# Fitting a minibinder to a helical repeat surface

How can a small protein cover exposed hydrophobic side chains while accommodating the charged groups beside them? That is the problem posed by this mostly helical site on a tetratricopeptide repeat family protein from Eubacteriales, where leucine, methionine and phenylalanine lie among lysine, arginine and glutamate.

Target sequence: MLSKETRLDSFKLNIRNAVNSLQNNDFNNAKEHILSAIMANFNAAEPHNLFGIYYELQGNLGLARKHYRASICLNQTLECANRNLERVCMLKYVCSQEYIDYGEL

Starting minibinder, 82 residues: RRRRRRRRDDEDEERLLRALLALADDDDDERAVRRIFALDPEDEEVIAERKKFIMKMLSGGDPEEFEKFLKRIEEEYRRRRR

Predicted starting complex, target first:
């Protein structure tokens, strides 16, 4: 009876679970949660920030930048995606969990 | 005729188009994105095809899994026409 809010709760839960998975290097679960969040809202910018992080942590900076840019295209004010894109474009780039901006929600 | 809601839908459409173009690997991907977005965005079949296309782009495009998905859609369509 209370599943009318399930889609919004599902989106937020998938975002949270994706962040946790990425922080634990659980890339299979991270990808599943990111794709599920996109299925819930194809216009949402946050899952593309996480997809950028997904590829960055696996060394694919090309796809990481593409997803950070896609996130910015969907929401130009999403500071986490802007910071991540700037970071991976620096000449002295270093990949570290400490410098990754997972976003606020 | 309808309302000003068409303008907001157009803005969402434009943002999604730009995002998918940012994800495109080459000119062929870019052309495919532009072609599928040239179709009528209020057509239910077009909406479904766009979602399949996007998910294929995002999942890395397993050809056999995607082929099975397309066959399922095609068989469902035939069943409805009979």
């Amino acid at each position: 009876m209370l599943s009318k809010e399930t889609r919004l709760d599902s989106f937020k839960l998938n975002i949270r679970n994706a962040v946790n998975s990425l922080q634990n290097n659980d890339f299979n679960n991270a990808k599943e949660h990111i794709l599920s969040a996109i299925m819930a809202n194809f216009n949402a910018a946050e899952p593309h920030n996480l997809f950028g992080i997904y590829y960055e942590l696996q060394g694919n900076l090309g796809l990481a930048r593409k997803h950070y840019r896609a996130s910015i295209c969907l929401n130009q004010t999403l500071e986490c995606a802007n910071r991540n894109l700037e970071r991976v474009c620096m000449l002295k780039y270093v990949c570290s969990q400490e410098y990754i901006d997972y976003g606020e929600l | 005729r309808r309302r000003r809601r068409r303008r907001r839908d157009d803005e969402d459409e434009e943002r999604l188009l730009r995002a998918l173009l940012a994800l495109a690997d080459d000119d062929d991907d870019e052309r495919a994105v532009r072609r599928i977005f040239a179709l009528d965005p209020e057509d239910e079949e077009v909406i479904a095809e766009r979602k399949k296309f996007i998910m294929k782009m995002l999942s890395g495009g397993d050809p056999e899994e995607f082929e099975k998905f397309l066959k399922r859609i095609e068989e469902e369509y035939r069943r409805r026409r009979r």

All structures and binding effects here are computed and would need experiments to confirm them. Each variant makes one substitution in the parent sequence, meaning the best design so far.

## 1. Alanine 19 to tryptophan

In the binder's first helix, Ala19 rests against target Ala70 and Leu74. Can you say whether changing it to tryptophan raises binding?

Result: It doesn't; predicted binding falls sharply. No reliable bound arrangement emerges, possibly because the large indole ring cannot fit where a methyl group sat. The parent sequence keeps alanine.

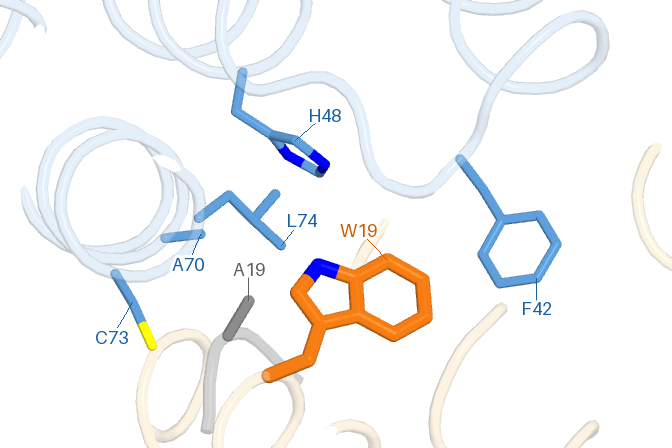
Alanine 19 (gray) to tryptophan (orange), with target residues in blue, including Ala70, Cys73 and Leu74. The close-ups each come from a single predicted structure, whose polar contacts are dashed; the text follows the consensus of the predictions, so the two can differ.

## 2. Alanine 19 to valine

Valine is a smaller addition at the same contact with target Ala70 and Leu74. Would this substitution disrupt binding?

Result: Yes, modelled binding is severely disrupted. The binder again cannot be placed with confidence, suggesting that even two extra methyl groups crowd this spot. Alanine stays.

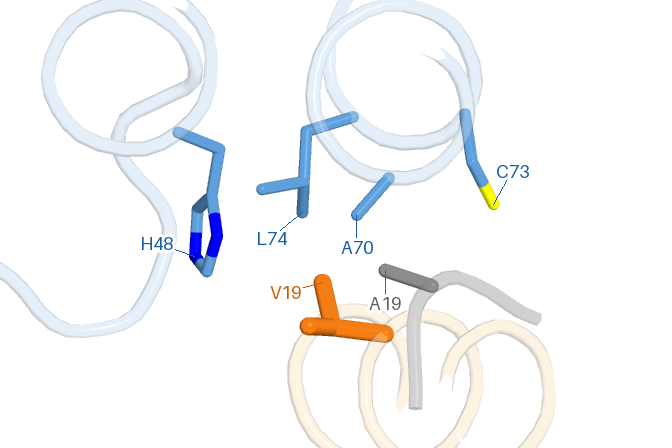
Alanine 19 to valine, with target His48, Ala70, Cys73 and Leu74.

## 3. Alanine 22 to glutamine

One turn along the binder's helix, Ala22 only grazes target Lys66, Arg69 and Ala70. What does glutamine here do to affinity?

Result: It raises predicted affinity. Gln22 lies against target Arg69, Ala70 and Cys73 and forms a hydrogen bond with Arg69. The longer side chain probably fills space that alanine leaves empty. This variant becomes the parent sequence.

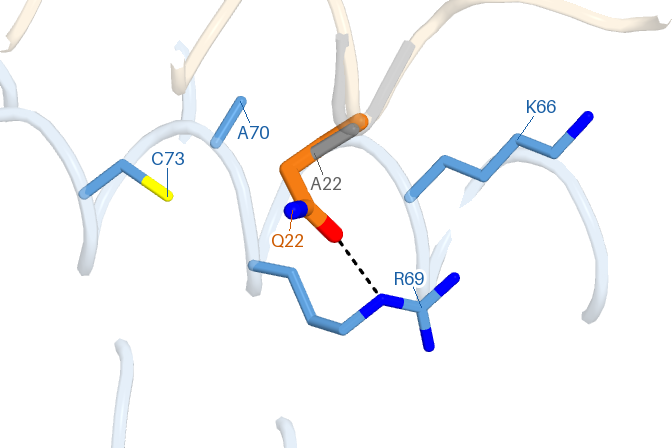
Alanine 22 to glutamine, with target Lys66, Arg69, Ala70 and Cys73.

## 4. Alanine 19 to valine, alongside Gln22

With Gln22 in place, binder Ala19 still meets target Ala70 and Leu74. Is valine at position 19 deleterious in this setting?

Result: Yes, it is predicted to be strongly deleterious. No dependable complex emerges, so the added contacts nearby apparently cannot offset the crowding. Ala19 remains.

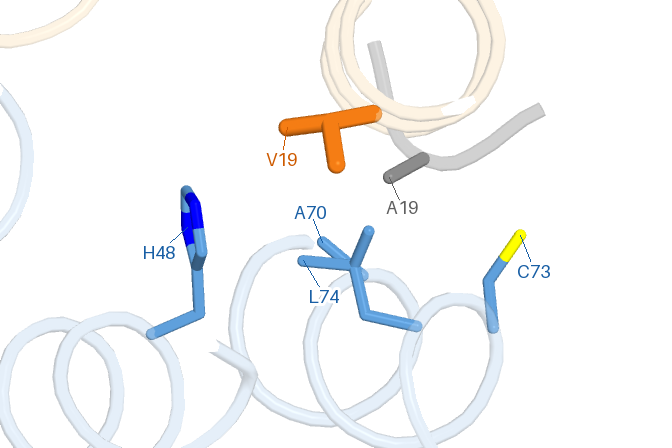
Alanine 19 to valine, shown with target His48, Ala70, Cys73 and Leu74.

## 5. Alanine 19 to isoleucine

Isoleucine offers target Ala70 and Leu74 more hydrophobic surface than binder Ala19 does. Does the substitution strengthen or weaken the complex?

Result: It greatly weakens the modelled complex and leaves the binder's placement uncertain. Isoleucine and valine branch near the backbone, which helices disfavor, but tryptophan does not, so size is the likelier common cause. Alanine is retained.

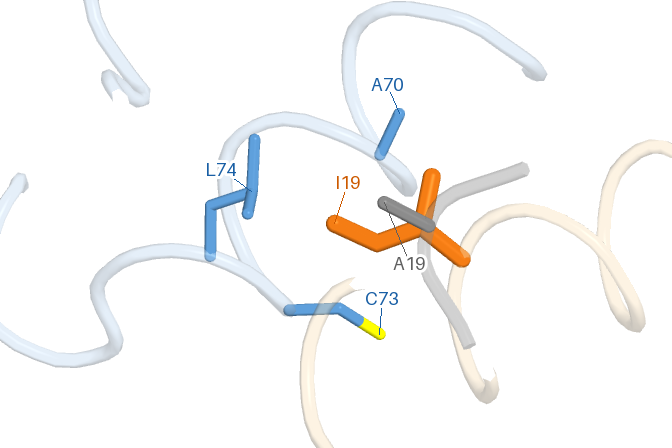
Alanine 19 to isoleucine, with target Ala70, Cys73 and Leu74.

## 6. Leucine 23 to valine

Leu23, in the binder's first helix, contacts target Lys66, His67 and Ala70. Is binding up, down or flat after shortening it to valine?

Result: About flat, by prediction. Val23 keeps only the His67 contact. Elsewhere, binder Asp12 gains a backbone hydrogen bond with target Asn43 and binder Leu16 meets target Phe42, while binder Leu58 loses target Leu35 and Phe51. These gains and losses may cancel. The parent sequence keeps leucine.

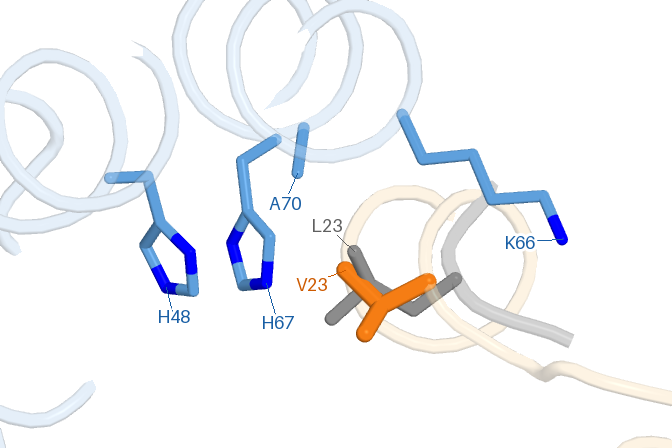
Leucine 23 to valine, with target His48, Lys66, His67 and Ala70.

## 7. Leucine 16 to isoleucine

Binder Leu16, also in the first helix, leans on target Leu74. Does changing it to its isomer, isoleucine, raise binding?

Result: It doesn't; it lowers predicted binding. Ile16 touches target Asn43 instead of Leu74, so moving the branch point seems to trade a hydrophobic partner for a less suitable polar one. Leucine stays.

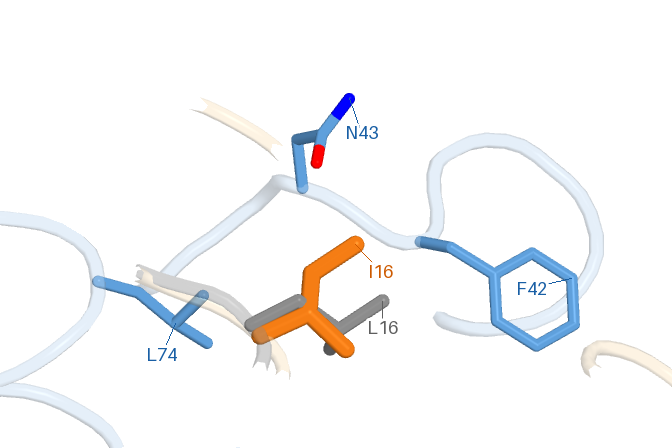
Leucine 16 to isoleucine, with target Phe42, Asn43 and Leu74.

## 8. Lysine 51 to phenylalanine

In the binder's third helix, Lys51 lies against Phe42 on a target loop. Would phenylalanine in its place disrupt binding?

Result: No, computed binding looks undisturbed. Phe51 keeps the Phe42 contact, which lysine's hydrocarbon stem may already serve adequately. Binder Glu65 also reaches target Leu35 but approaches the like-charged target Glu32. The substitution is not carried forward.

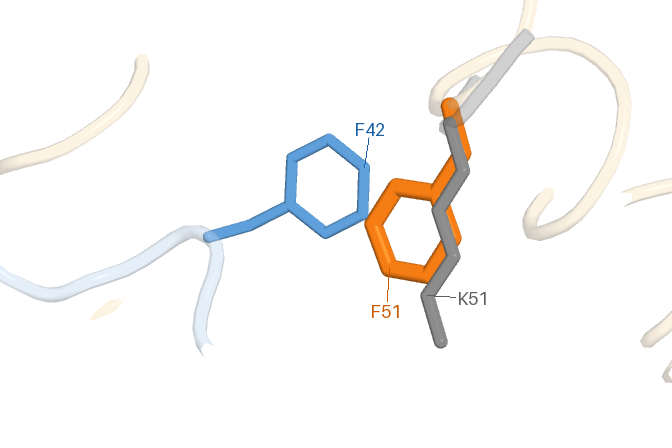
Lysine 51 to phenylalanine, with target Phe42.

## 9. Arginine 18 to proline

Arg18 sits in the binder's first helix against target Cys73. What does proline here do to affinity?

Result: It lowers expected affinity. Pro18 scarcely reaches Cys73, and because proline lacks a backbone amide hydrogen, it probably also unsettles the helix. The parent sequence is unchanged.

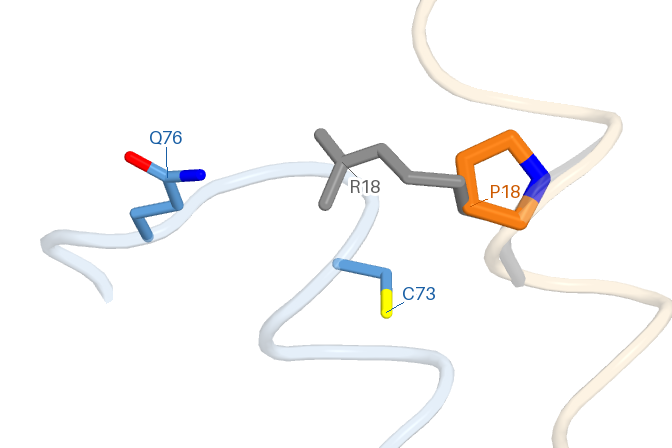
Arginine 18 to proline, with target Cys73 and Gln76.

## 10. Leucine 16 to tyrosine

This variant puts an aromatic ring where binder Leu16 meets target Leu74. Is tyrosine deleterious to binding?

Result: Yes, severely so in the prediction, which yields no trustworthy bound structure. Taken with the isoleucine variant, this suggests that leucine's particular shape matters here. Leu16 is kept.

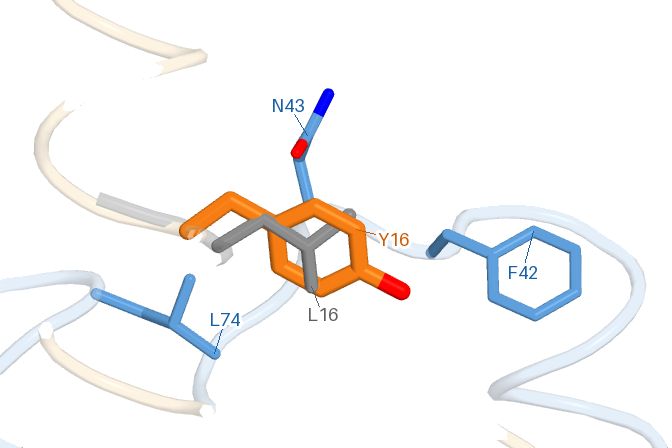
Leucine 16 to tyrosine, with target Phe42, Asn43 and Leu74.

## 11. Leucine 58 to histidine

Leu58, in the binder's third helix, nestles among target Leu35, Ile38 and Phe51. Does histidine here strengthen or weaken the complex?

Result: It weakens the predicted complex greatly. His58 touches target Ile38, His48 and Phe51 and hydrogen-bonds to His48, but loses Leu35. Binder Arg72 gains a salt bridge with target Glu32. These polar gains apparently cannot repay the cost of placing a polar ring in a hydrophobic patch. Leucine remains.

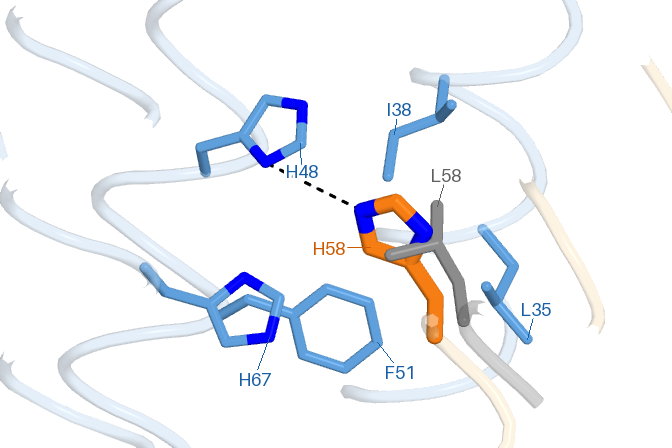
Leucine 58 to histidine, with target residues including Leu35, Ile38, His48 and Phe51.

## 12. Leucine 58 to glutamine

Glutamine brings a flexible amide to binder Leu58's place among target Leu35, Ile38 and Phe51. Does binding go up, go down or stay flat?

Result: Far down, as computed. Gln58 contacts target Ile38 and hydrogen-bonds to His48, but loses Leu35 and Phe51. The Arg72 salt bridge appears again, and binder Leu16 meets target Phe42. As with histidine, the hydrogen bond seems a poor exchange for hydrophobic packing, since a polar group must shed water to form it. Leu58 stays.

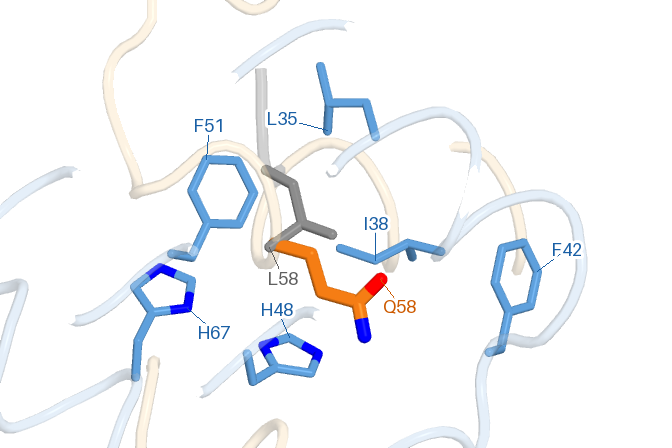
Leucine 58 to glutamine, with target residues including Leu35, Ile38, His48 and Phe51.

## 13. Alanine 24 to histidine

Binder Ala24, in the loop after the first helix, just brushes target Lys66. Can you say whether histidine raises binding?

Result: It doesn't; predicted binding drops steeply, with no convincing placement of the binder. Alanine's faint contact does not explain so large a loss. The variant is set aside.

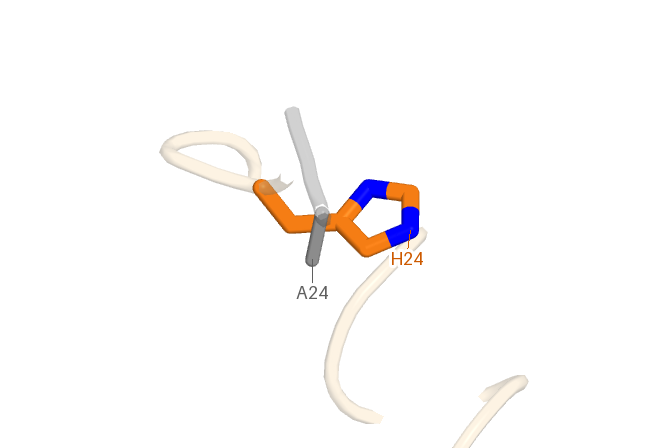
Alanine 24 to histidine, with no target residue near enough to be drawn.

## 14. Arginine 18 to glutamine

Glutamine removes a positive charge where binder Arg18 touches target Cys73. Would this substitution disrupt binding?

Result: No, it greatly enhances predicted binding. Gln18 keeps the Cys73 contact, and binder Glu65 gains one with target Leu35, though these contacts hardly explain the size of the gain. Glutamine may relieve charge repulsion while, unlike proline, preserving the helix. This variant becomes the parent sequence.

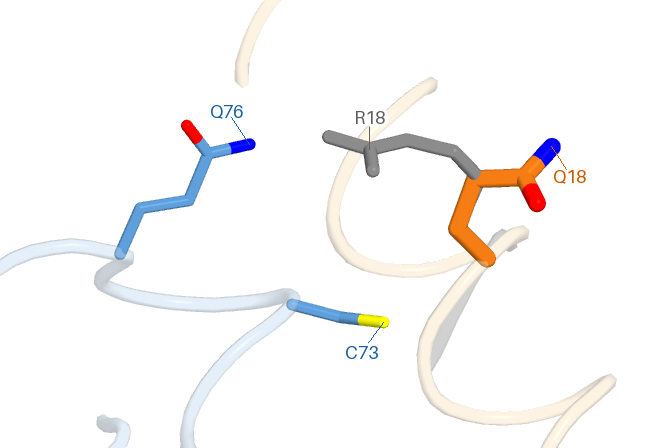
Arginine 18 to glutamine, with target Cys73 and Gln76.

## 15. Isoleucine 73 to phenylalanine

In the binder's fourth helix, Ile73 presses on target Met39. What does phenylalanine here do to affinity?

Result: It lowers modelled affinity. Phe73 only skims Met39, although binder Arg72 gains a hydrogen bond to target Ser36. The flat ring probably fits this spot less well, and isoleucine is kept.

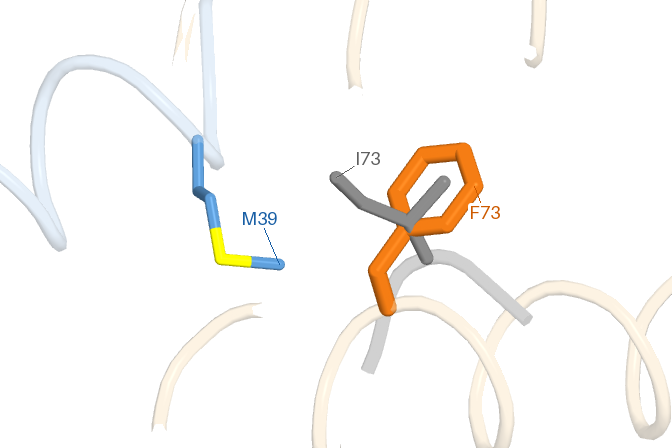
Isoleucine 73 to phenylalanine, with target Met39.

## 16. Glutamine 22 to valine

In the current parent sequence, Gln22 lies against target Arg69, Ala70 and Cys73. Is valine here deleterious to binding?

Result: No, it is predicted to be roughly neutral. Val22 contacts target Lys66 and Arg69, and binder Ala24 gains a backbone hydrogen bond to Lys66. Both valine and glutamine cover Arg69, suggesting that this packing matters more than the amide. Gln22 stays.

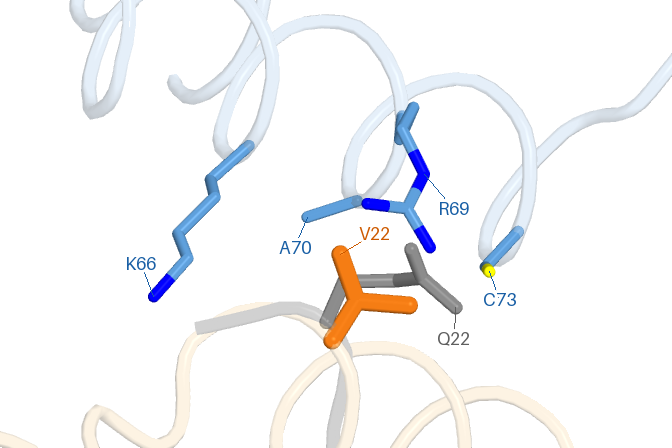
Glutamine 22 to valine, with target Lys66, Arg69, Ala70 and Cys73.

## What this target wants from a binder

The best design combines alanine 22 to glutamine with arginine 18 to glutamine. It is predicted to bind far better than the start, and its interface is modelled with confidence.

Final sequence: RRRRRRRRDDEDEERLLQALLQLADDDDDERAVRRIFALDPEDEEVIAERKKFIMKMLSGGDPEEFEKFLKRIEEEYRRRRR

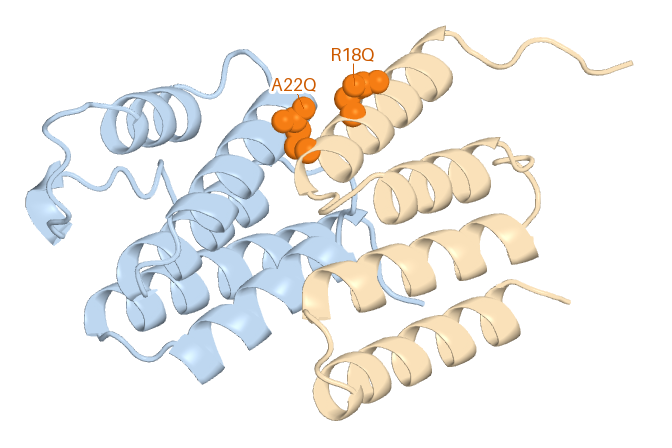
The whole final complex, with the target pale blue, the binder pale orange and the substituted Gln18 and Gln22 side chains as orange spheres.

In the binder's first helix, the predictions favor tiny Ala19 against target Ala70 and Leu74, with Leu16 also on Leu74. They prefer neutral, helix-compatible glutamine at position 18, and a side chain at 22 large enough to reach target Arg69. Position 23 accepts leucine or valine. Nearby, binder Asp25 forms a salt bridge with target Lys66, though no variant tests it.

In the third and fourth helices, they favor aliphatic side chains: Leu58 among target Leu35, Ile38, His48 and Phe51, and Ile73 on target Met39. Binder Ile54, Met55 and Phe69 extend this hydrophobic face, while binder Glu65 and Lys68 pair with target Lys31 and Glu32, respectively; these positions are also untested. Position 51 accepts lysine or phenylalanine against target Phe42.

The predictions argue against enlarging binder Ala19, reshaping Leu16, or placing proline at 18, histidine at 24 or phenylalanine at 73. They also disfavor a polar side chain at 58, even one that makes a new hydrogen bond.